Mutating a minibinder against a bacterial prolyl oligopeptidase family protein

Our target is a bacterial protein of the prolyl oligopeptidase family, possibly a single domain of it: MGGSSVLTLIVRHPYLFDGAFSMNGTANHLEYENYQDYIQKGFGGAKAEIPLEYKNRSAEYWPERIIMPLSLTGGGQDTAVPPQSIARLAHVLEKMKRKVLYIFREEVGHGTLYDDARTGLEFALGLEPKKENDPKNQP

We start from this 71-residue minibinder: MKKKYKKVIVEASVSSDFIISLMEYALELLKERLPAASEDLQKQLDEFKKEVKKKGLKKASVTFVITRDLN

Co-folded model of the target and the binder:
């Protein structure tokens, strides 16, 4: 479940953080169906019982609250935490002209390439990456 | 009149070696440009390494708070 807690934290407490880096998380807990036994203990109930608590923890519904630089990674082969909600969130944030960096690797599963983690970390820290060999490709 | 601390949050749920390598990279980036942040991050990393060694952690879910220098 890495990365999902960061997304919830920054929408619930947008003024506590000056940058965020989230690896392979979900932005939509209403959509997400894996690990539900674990999640319902943490959220205080099943999705059907307390859907508002799931919505309030789903960053995709609160893009206006993401006011700090945010970097995200997602894997196209990730079946543990599918990347579709963070792709939608990143697209909305780009349209809003927010400082967002979405690194998507179609061939990667549930994980982040180390070079991408370096890039995401640099972005969240507000440090411009040096342009020696830019990663090409793909949201 | 409360001071507002600037914080960057990084959450990782990956191998402990990956986390250590990534945070050592962050230290390298910070040491000349943001030395107070580098010093603070080093303390957090040292505590994490002690925890990894003490408990034999192969995977961890951690939050690092990295403070930017304010001049």

The site has two parts. The binder's first strand pairs with the target's backbone from Asp18 to Phe21, and binder Glu11 reaches the target's N-terminal helix at Ser5 and Val6. Alongside, the binder's first helix lays Phe18, Leu22, Tyr25 and Leu29 against the target stretch from Tyr114 to Leu127, most of it helical.

All the structures and binding outcomes we will see come from a prediction model, and none is measured. Each candidate carries a mutation made on the best design so far, which we call the template, and is compared with it.

Candidate 1. Y25R is predicted to be deleterious. Binder Tyr25 rests against target Arg118 and Glu122 and hydrogen-bonds to the glutamate. Arginine trades this for a hydrogen bond to target Tyr114 and brings its positive charge close to Arg118, while the backbones of binder Ser21 and Leu22 lose their bonds to Tyr114. Repulsion and lost ring packing probably both contribute.

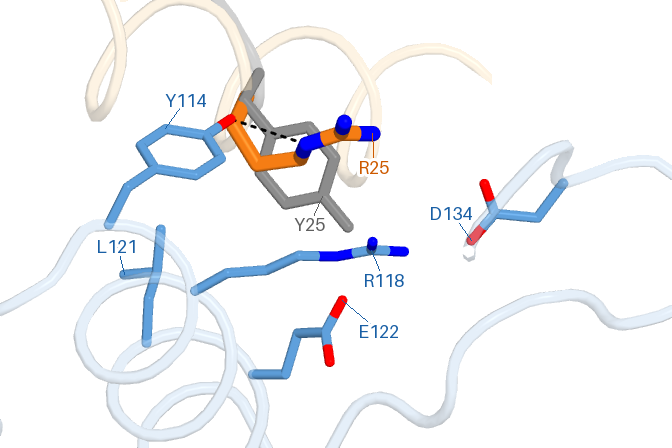
Y25R near target Tyr114, Arg118 and Glu122, with the old side chain gray, the new one orange and the target's residues blue. Each close-up shows one of several predicted models, with close polar atoms joined by dashes; the text counts only contacts that most of the models share.

Candidate 2. With A26T, predicted binding is unchanged. Binder Ala26 only grazes target Leu121, and the larger threonine settles against it. The added contact brings no evident gain, so we keep the starting design.

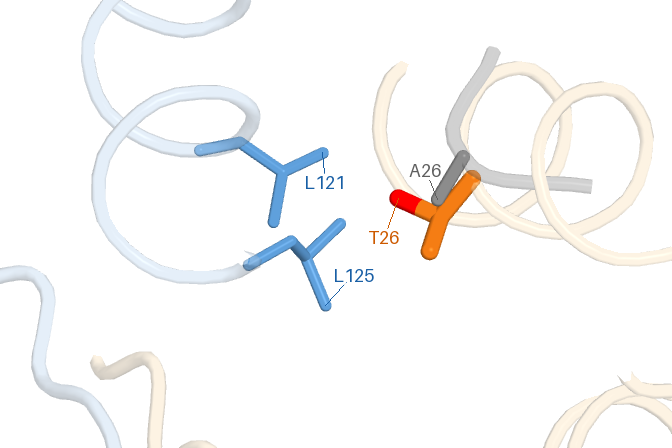
A26T beside target Leu121 and Leu125.

Candidate 3. L29V is predicted to be neutral. Binder Leu29 leans on target Glu122 and Leu127, whereas the shorter valine reaches only Leu127. Keeping that hydrophobic contact appears to be enough.

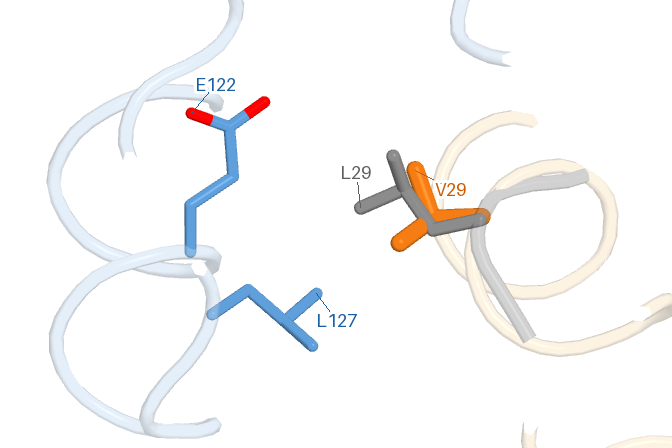
L29V with target Glu122 and Leu127.

Candidate 4. I9V leaves predicted binding where it was. Binder Ile9 nestles among target Val6, Phe17 and Ala20, and valine, a methyl group smaller, gives up Ala20. The backbone hydrogen bonds to target Gly19 and Phe21 survive, as we might expect when one strand-favoring residue replaces another.

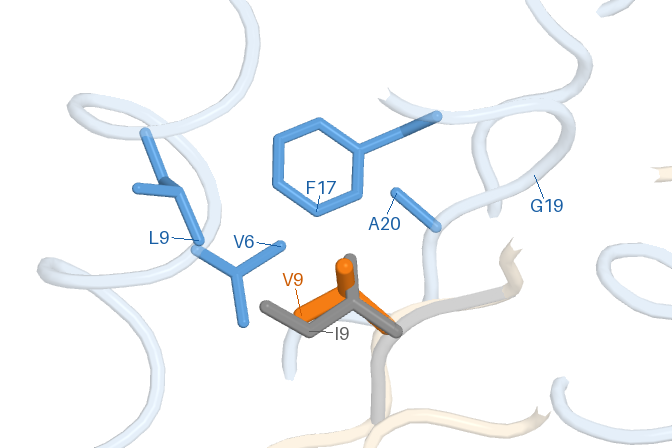
I9V among target Val6, Phe17, Gly19 and Ala20.

Candidate 5. E11H is no more or less likely to bind, by the model. Binder Glu11 hydrogen-bonds to the side chain of target Ser5 and the backbone of Ser5 and Val6. Histidine instead lies against target Gly2 and Gly3, bonds to the Gly2 backbone, and pairs its own backbone with target Phe21. The new contacts seem to offset the old.

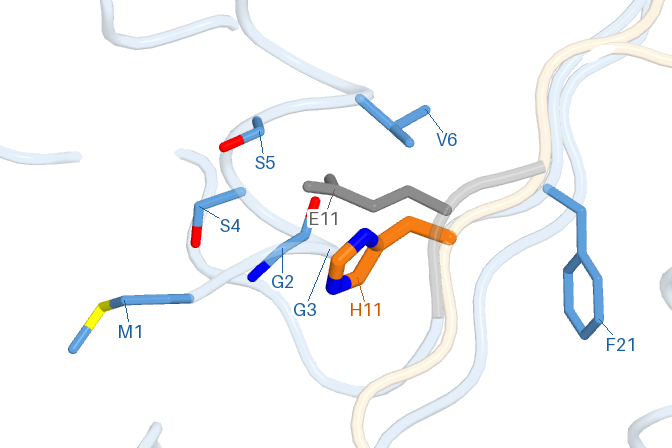
E11H near target Gly2, Gly3, Ser5, Val6 and Phe21.

Candidate 6. A26V is predicted to bind more weakly. Valine presses against target Leu121, which alanine only brushes. Yet threonine has a similar shape, makes the same contact and is tolerated, so the contacts do not explain this loss.

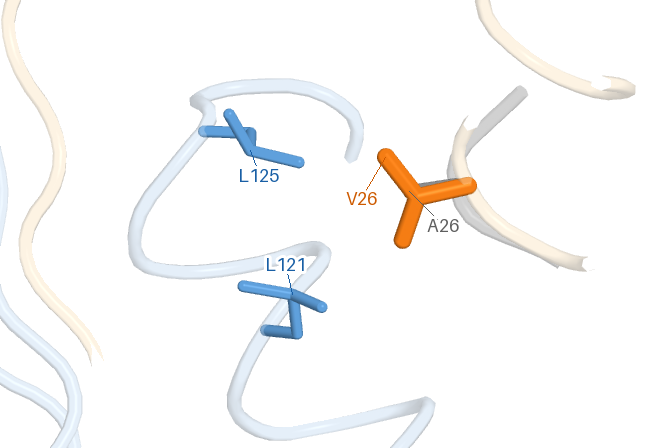
A26V next to target Leu121 and Leu125.

Candidate 7. For V10Q, the prediction is neutral. Binder Val10 sits against target Phe21, while glutamine turns to target Gly2 and hydrogen-bonds to its backbone. The whole binder shifts: its Arg68 gains a salt bridge to target Asp18, but its Val8 leaves target Leu125 and its Ile9 leaves target Phe17. Gains and losses apparently balance.

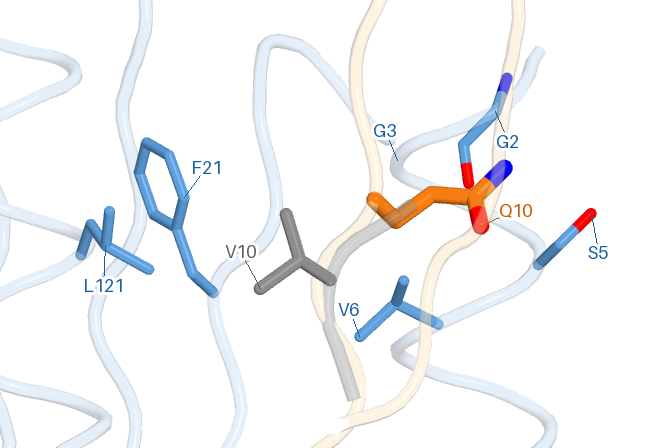
V10Q with target Gly2, Gly3 and Phe21.

Candidate 8. V10T also leaves predicted binding unchanged. Threonine puts a hydroxyl in place of a valine methyl and has no lasting contact with the target. Together with glutamine, this suggests that binder position 10 can do without target Phe21.

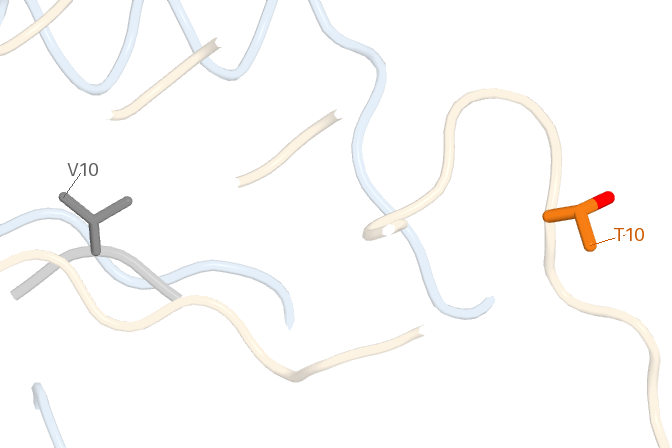
V10T, with the old binder laid onto the new pose and no target residue near enough to draw.

Candidate 9. I66M is predicted to be neutral. On the binder's second strand, both the branched isoleucine and the flexible methionine cover target Leu125. Hydrophobic character may matter more here than exact shape.

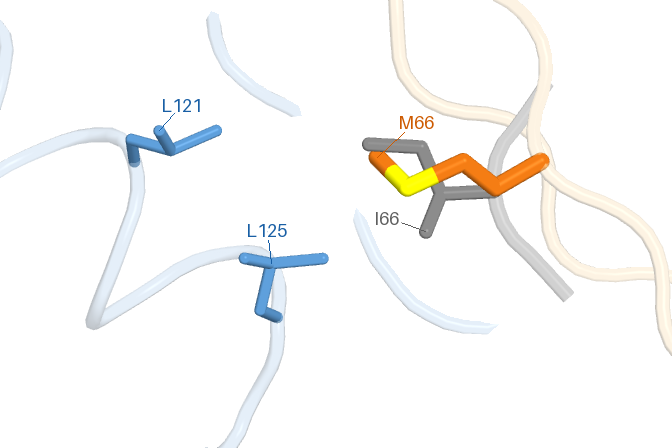
I66M alongside target Leu121 and Leu125.

Candidate 10. A26P is far less likely to bind, by the model. We go from alanine's light touch on target Leu121 to a complex that cannot be predicted with confidence, so there are no new contacts to read. Proline lacks the amide hydrogen a helix needs, and probably distorts the binder helix that carries Leu22, Tyr25 and Leu29.

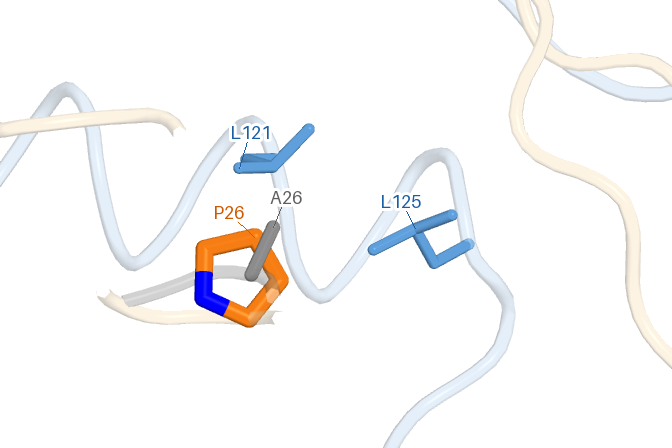
A26P with target Leu121 and Leu125.

Candidate 11. Y25Q reduces predicted binding. Glutamine only skims target Tyr114 and Arg118, and tyrosine's packing and hydrogen bond with target Glu122 are gone. Binder Ser21 and Leu22 again lose their bonds to Tyr114, although the strand pairing gains some. Since an uncharged replacement also suffers, the loss of tyrosine itself is the likely common cause at this position.

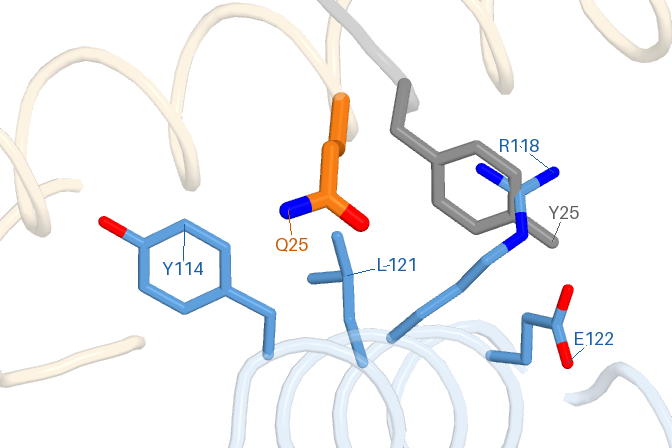
Y25Q near target Tyr114, Arg118 and Glu122.

Candidate 12. With K31E, predicted binding is improved. Lys31, on the binder's first helix, has no stable partner on the target. Reversing its charge creates a salt bridge to target Lys130, plausibly drawing this end of the helix toward the target's tail. Binder Arg33 also gains a hydrogen bond to the backbone of target Glu128, and binder Glu11 pairs its backbone with target Phe21. K31E becomes the template.

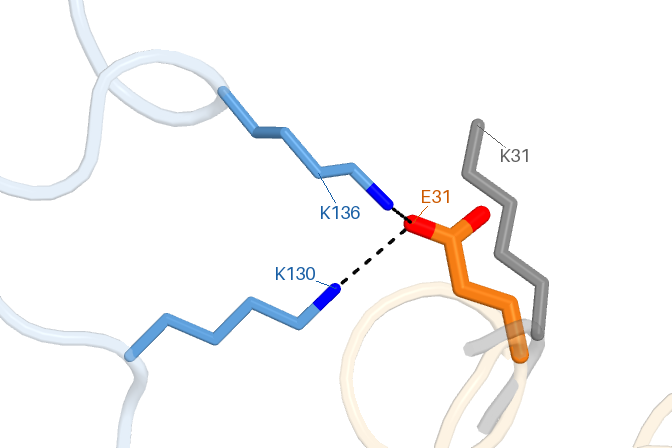
K31E with target Lys130 and Lys136.

Candidate 13. R33F is predicted to be deleterious. In the new template, binder Arg33 bonds to the backbone of target Glu128 and lies along Lys130. Phenylalanine cannot donate that hydrogen bond and rests on target Leu127 instead, and binder Glu31 loses its salt bridge. The hydrophobic contact seems a poor exchange for these polar ones.

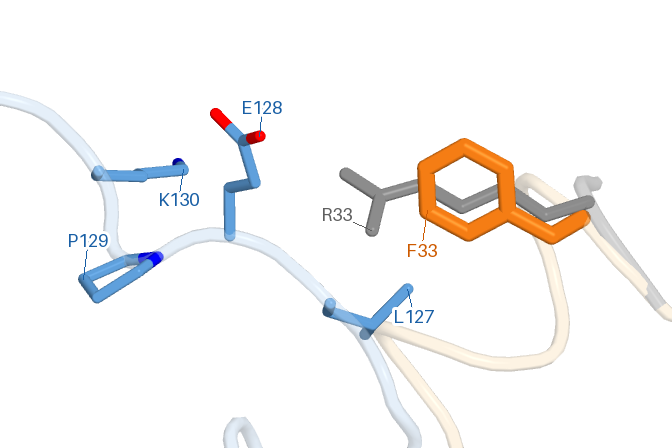
R33F beside target Leu127, Glu128 and Lys130.

Candidate 14. K6R makes no difference to predicted binding. Lysine and arginine at this binder position both lie against target Asp18, so the charge and the contact are preserved.

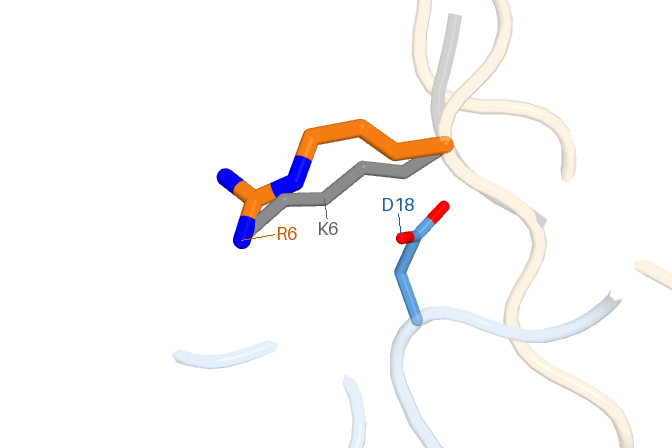
K6R next to target Asp18.

Candidate 15. The model finds K3Y about as likely to bind as the template. Position 3 is in a binder loop, where neither lysine nor tyrosine holds on to the target, so the ring presumably has nothing to add.

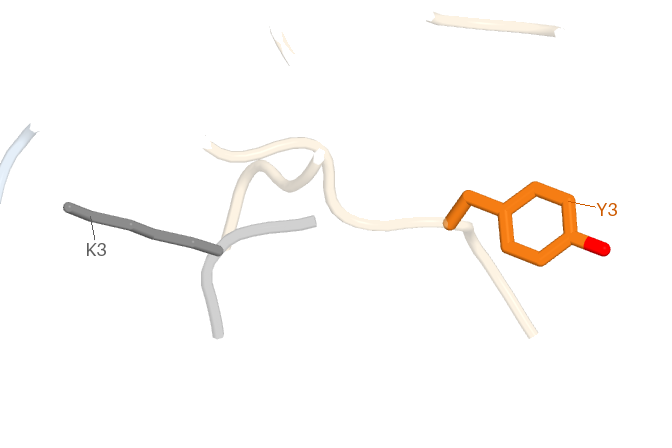
K3Y, shown with the old binder overlaid on the new pose and no target residue within drawing range.

Candidate 16. A26G is predicted to be neutral. Glycine, like alanine, hardly meets target Leu121. Binder Leu29 now reaches that leucine, while binder Leu22 loses its backbone bond to target Tyr114. Position 26 thus seems to need no side chain at the interface.

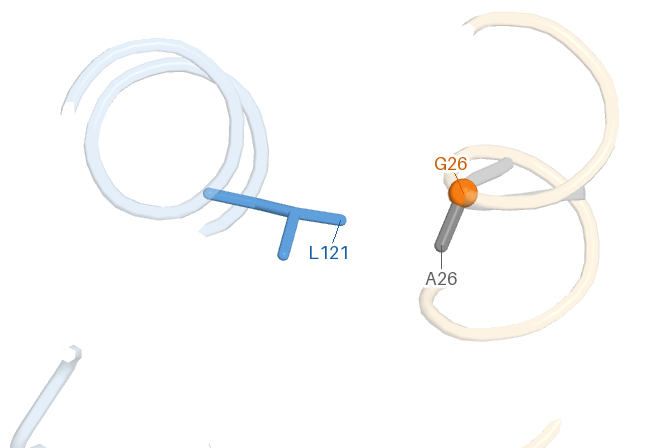
A26G near target Leu121.

Candidate 17. L22Q is predicted to bind far more weakly. Binder Leu22 fits among target Tyr114, Ala117, Arg118 and Leu121, and its backbone bonds to Tyr114. Glutamine keeps only the packing with Tyr114 and Ala117. Elsewhere, binder Tyr25 stops packing against target Glu122, and binder Glu31 loses its salt bridge. A polar amide in this largely hydrophobic spot probably unseats the helix.

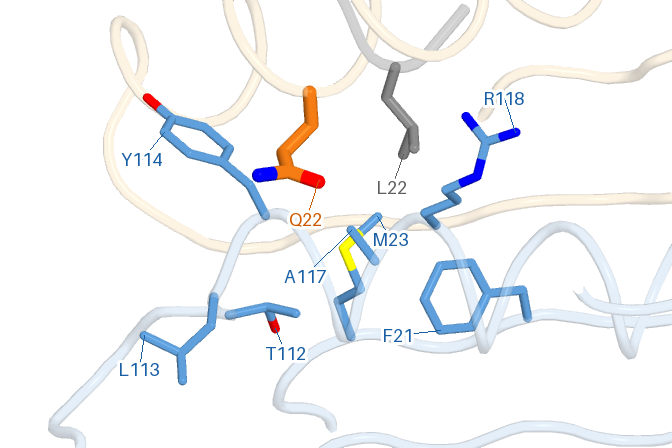
L22Q among target Tyr114, Ala117 and Arg118.

Candidate 18. E11K reduces predicted binding. Lysine still touches target Gly2, Ser5 and Val6, but loses glutamate's hydrogen bonds to Ser5 and Val6 and the backbone pairing with target Phe21. The start of a helix exposes amide groups that suit a hydrogen-bond acceptor, and lysine's side chain can only donate. Histidine, tolerated on the earlier template, finds substitute bonds, and lysine does not.

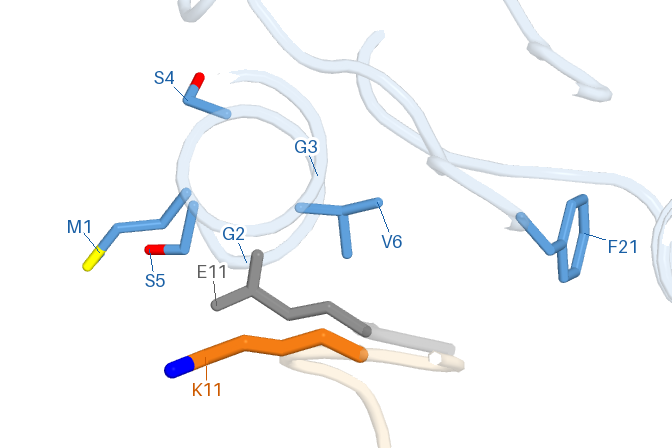
E11K near target Gly2, Ser5, Val6 and Phe21.

Candidate 19. R68F is predicted to bind more tightly. Arg68, on the binder's second strand, lies against target Leu125 and bonds to its backbone. Phenylalanine gives up the bond but keeps the packing, and its nonpolar ring is probably a better partner for leucine. Binder Lys3 gains a salt bridge to target Asp18, binder Glu11 extends the backbone pairing to target Met23, and binder Ser13 meets target Gly2. Meanwhile binder Glu31 loses its salt bridge and binder Leu22 its bond to target Tyr114, so the benefit may reflect a wider readjustment. We carry R68F forward.

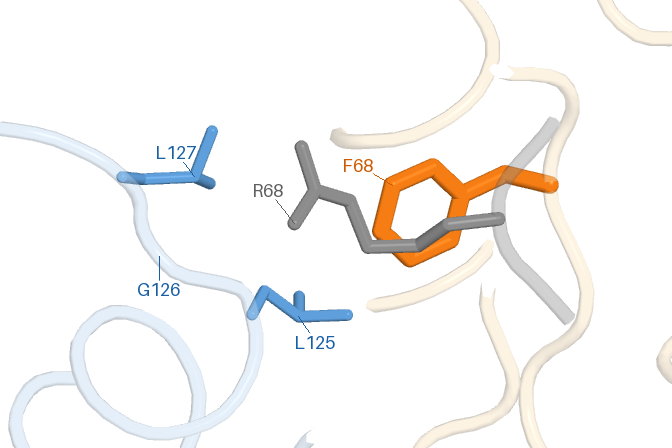
R68F with target Leu125, Gly126 and Leu127.

The best design overall is K31E/R68F, which has a confidently modelled interface and is far more likely to bind than the start, by the model: MKKKYKKVIVEASVSSDFIISLMEYALELLEERLPAASEDLQKQLDEFKKEVKKKGLKKASVTFVITFDLN

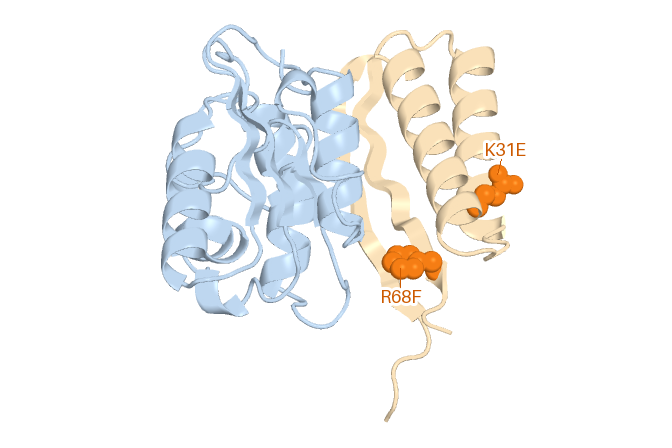
The whole final complex, with the target pale blue, the binder pale orange and the side chains that differ from the start as orange spheres.

So what does this target want? The predictions favor a binder strand, residues 7 to 11, that pairs with the target from Asp18 to Met23. Position 9 takes isoleucine or valine, and position 10 tolerates glutamine or threonine. Position 11 calls for a side chain that hydrogen-bonds near the target's N-terminus, such as glutamate or histidine.

On the binder helix, they favor hydrophobic Leu22 against target Tyr114, Ala117 and Leu121, and Tyr25 across target Arg118 and Glu122, with leucine or valine at 29. Further along, glutamate is preferred to lysine at 31, although its salt bridge is absent from the final model, and arginine to phenylalanine at 33. Target Leu125 is best served by nonpolar partners, here binder Val8, Ile66 and Phe68. Binder Val8 and Phe18 sit in the interface but are never varied.

The changes to avoid, by these predictions, are above all glutamine at binder position 22 and proline at 26, followed by arginine or glutamine at 25, valine at 26, lysine at 11 and phenylalanine at 33.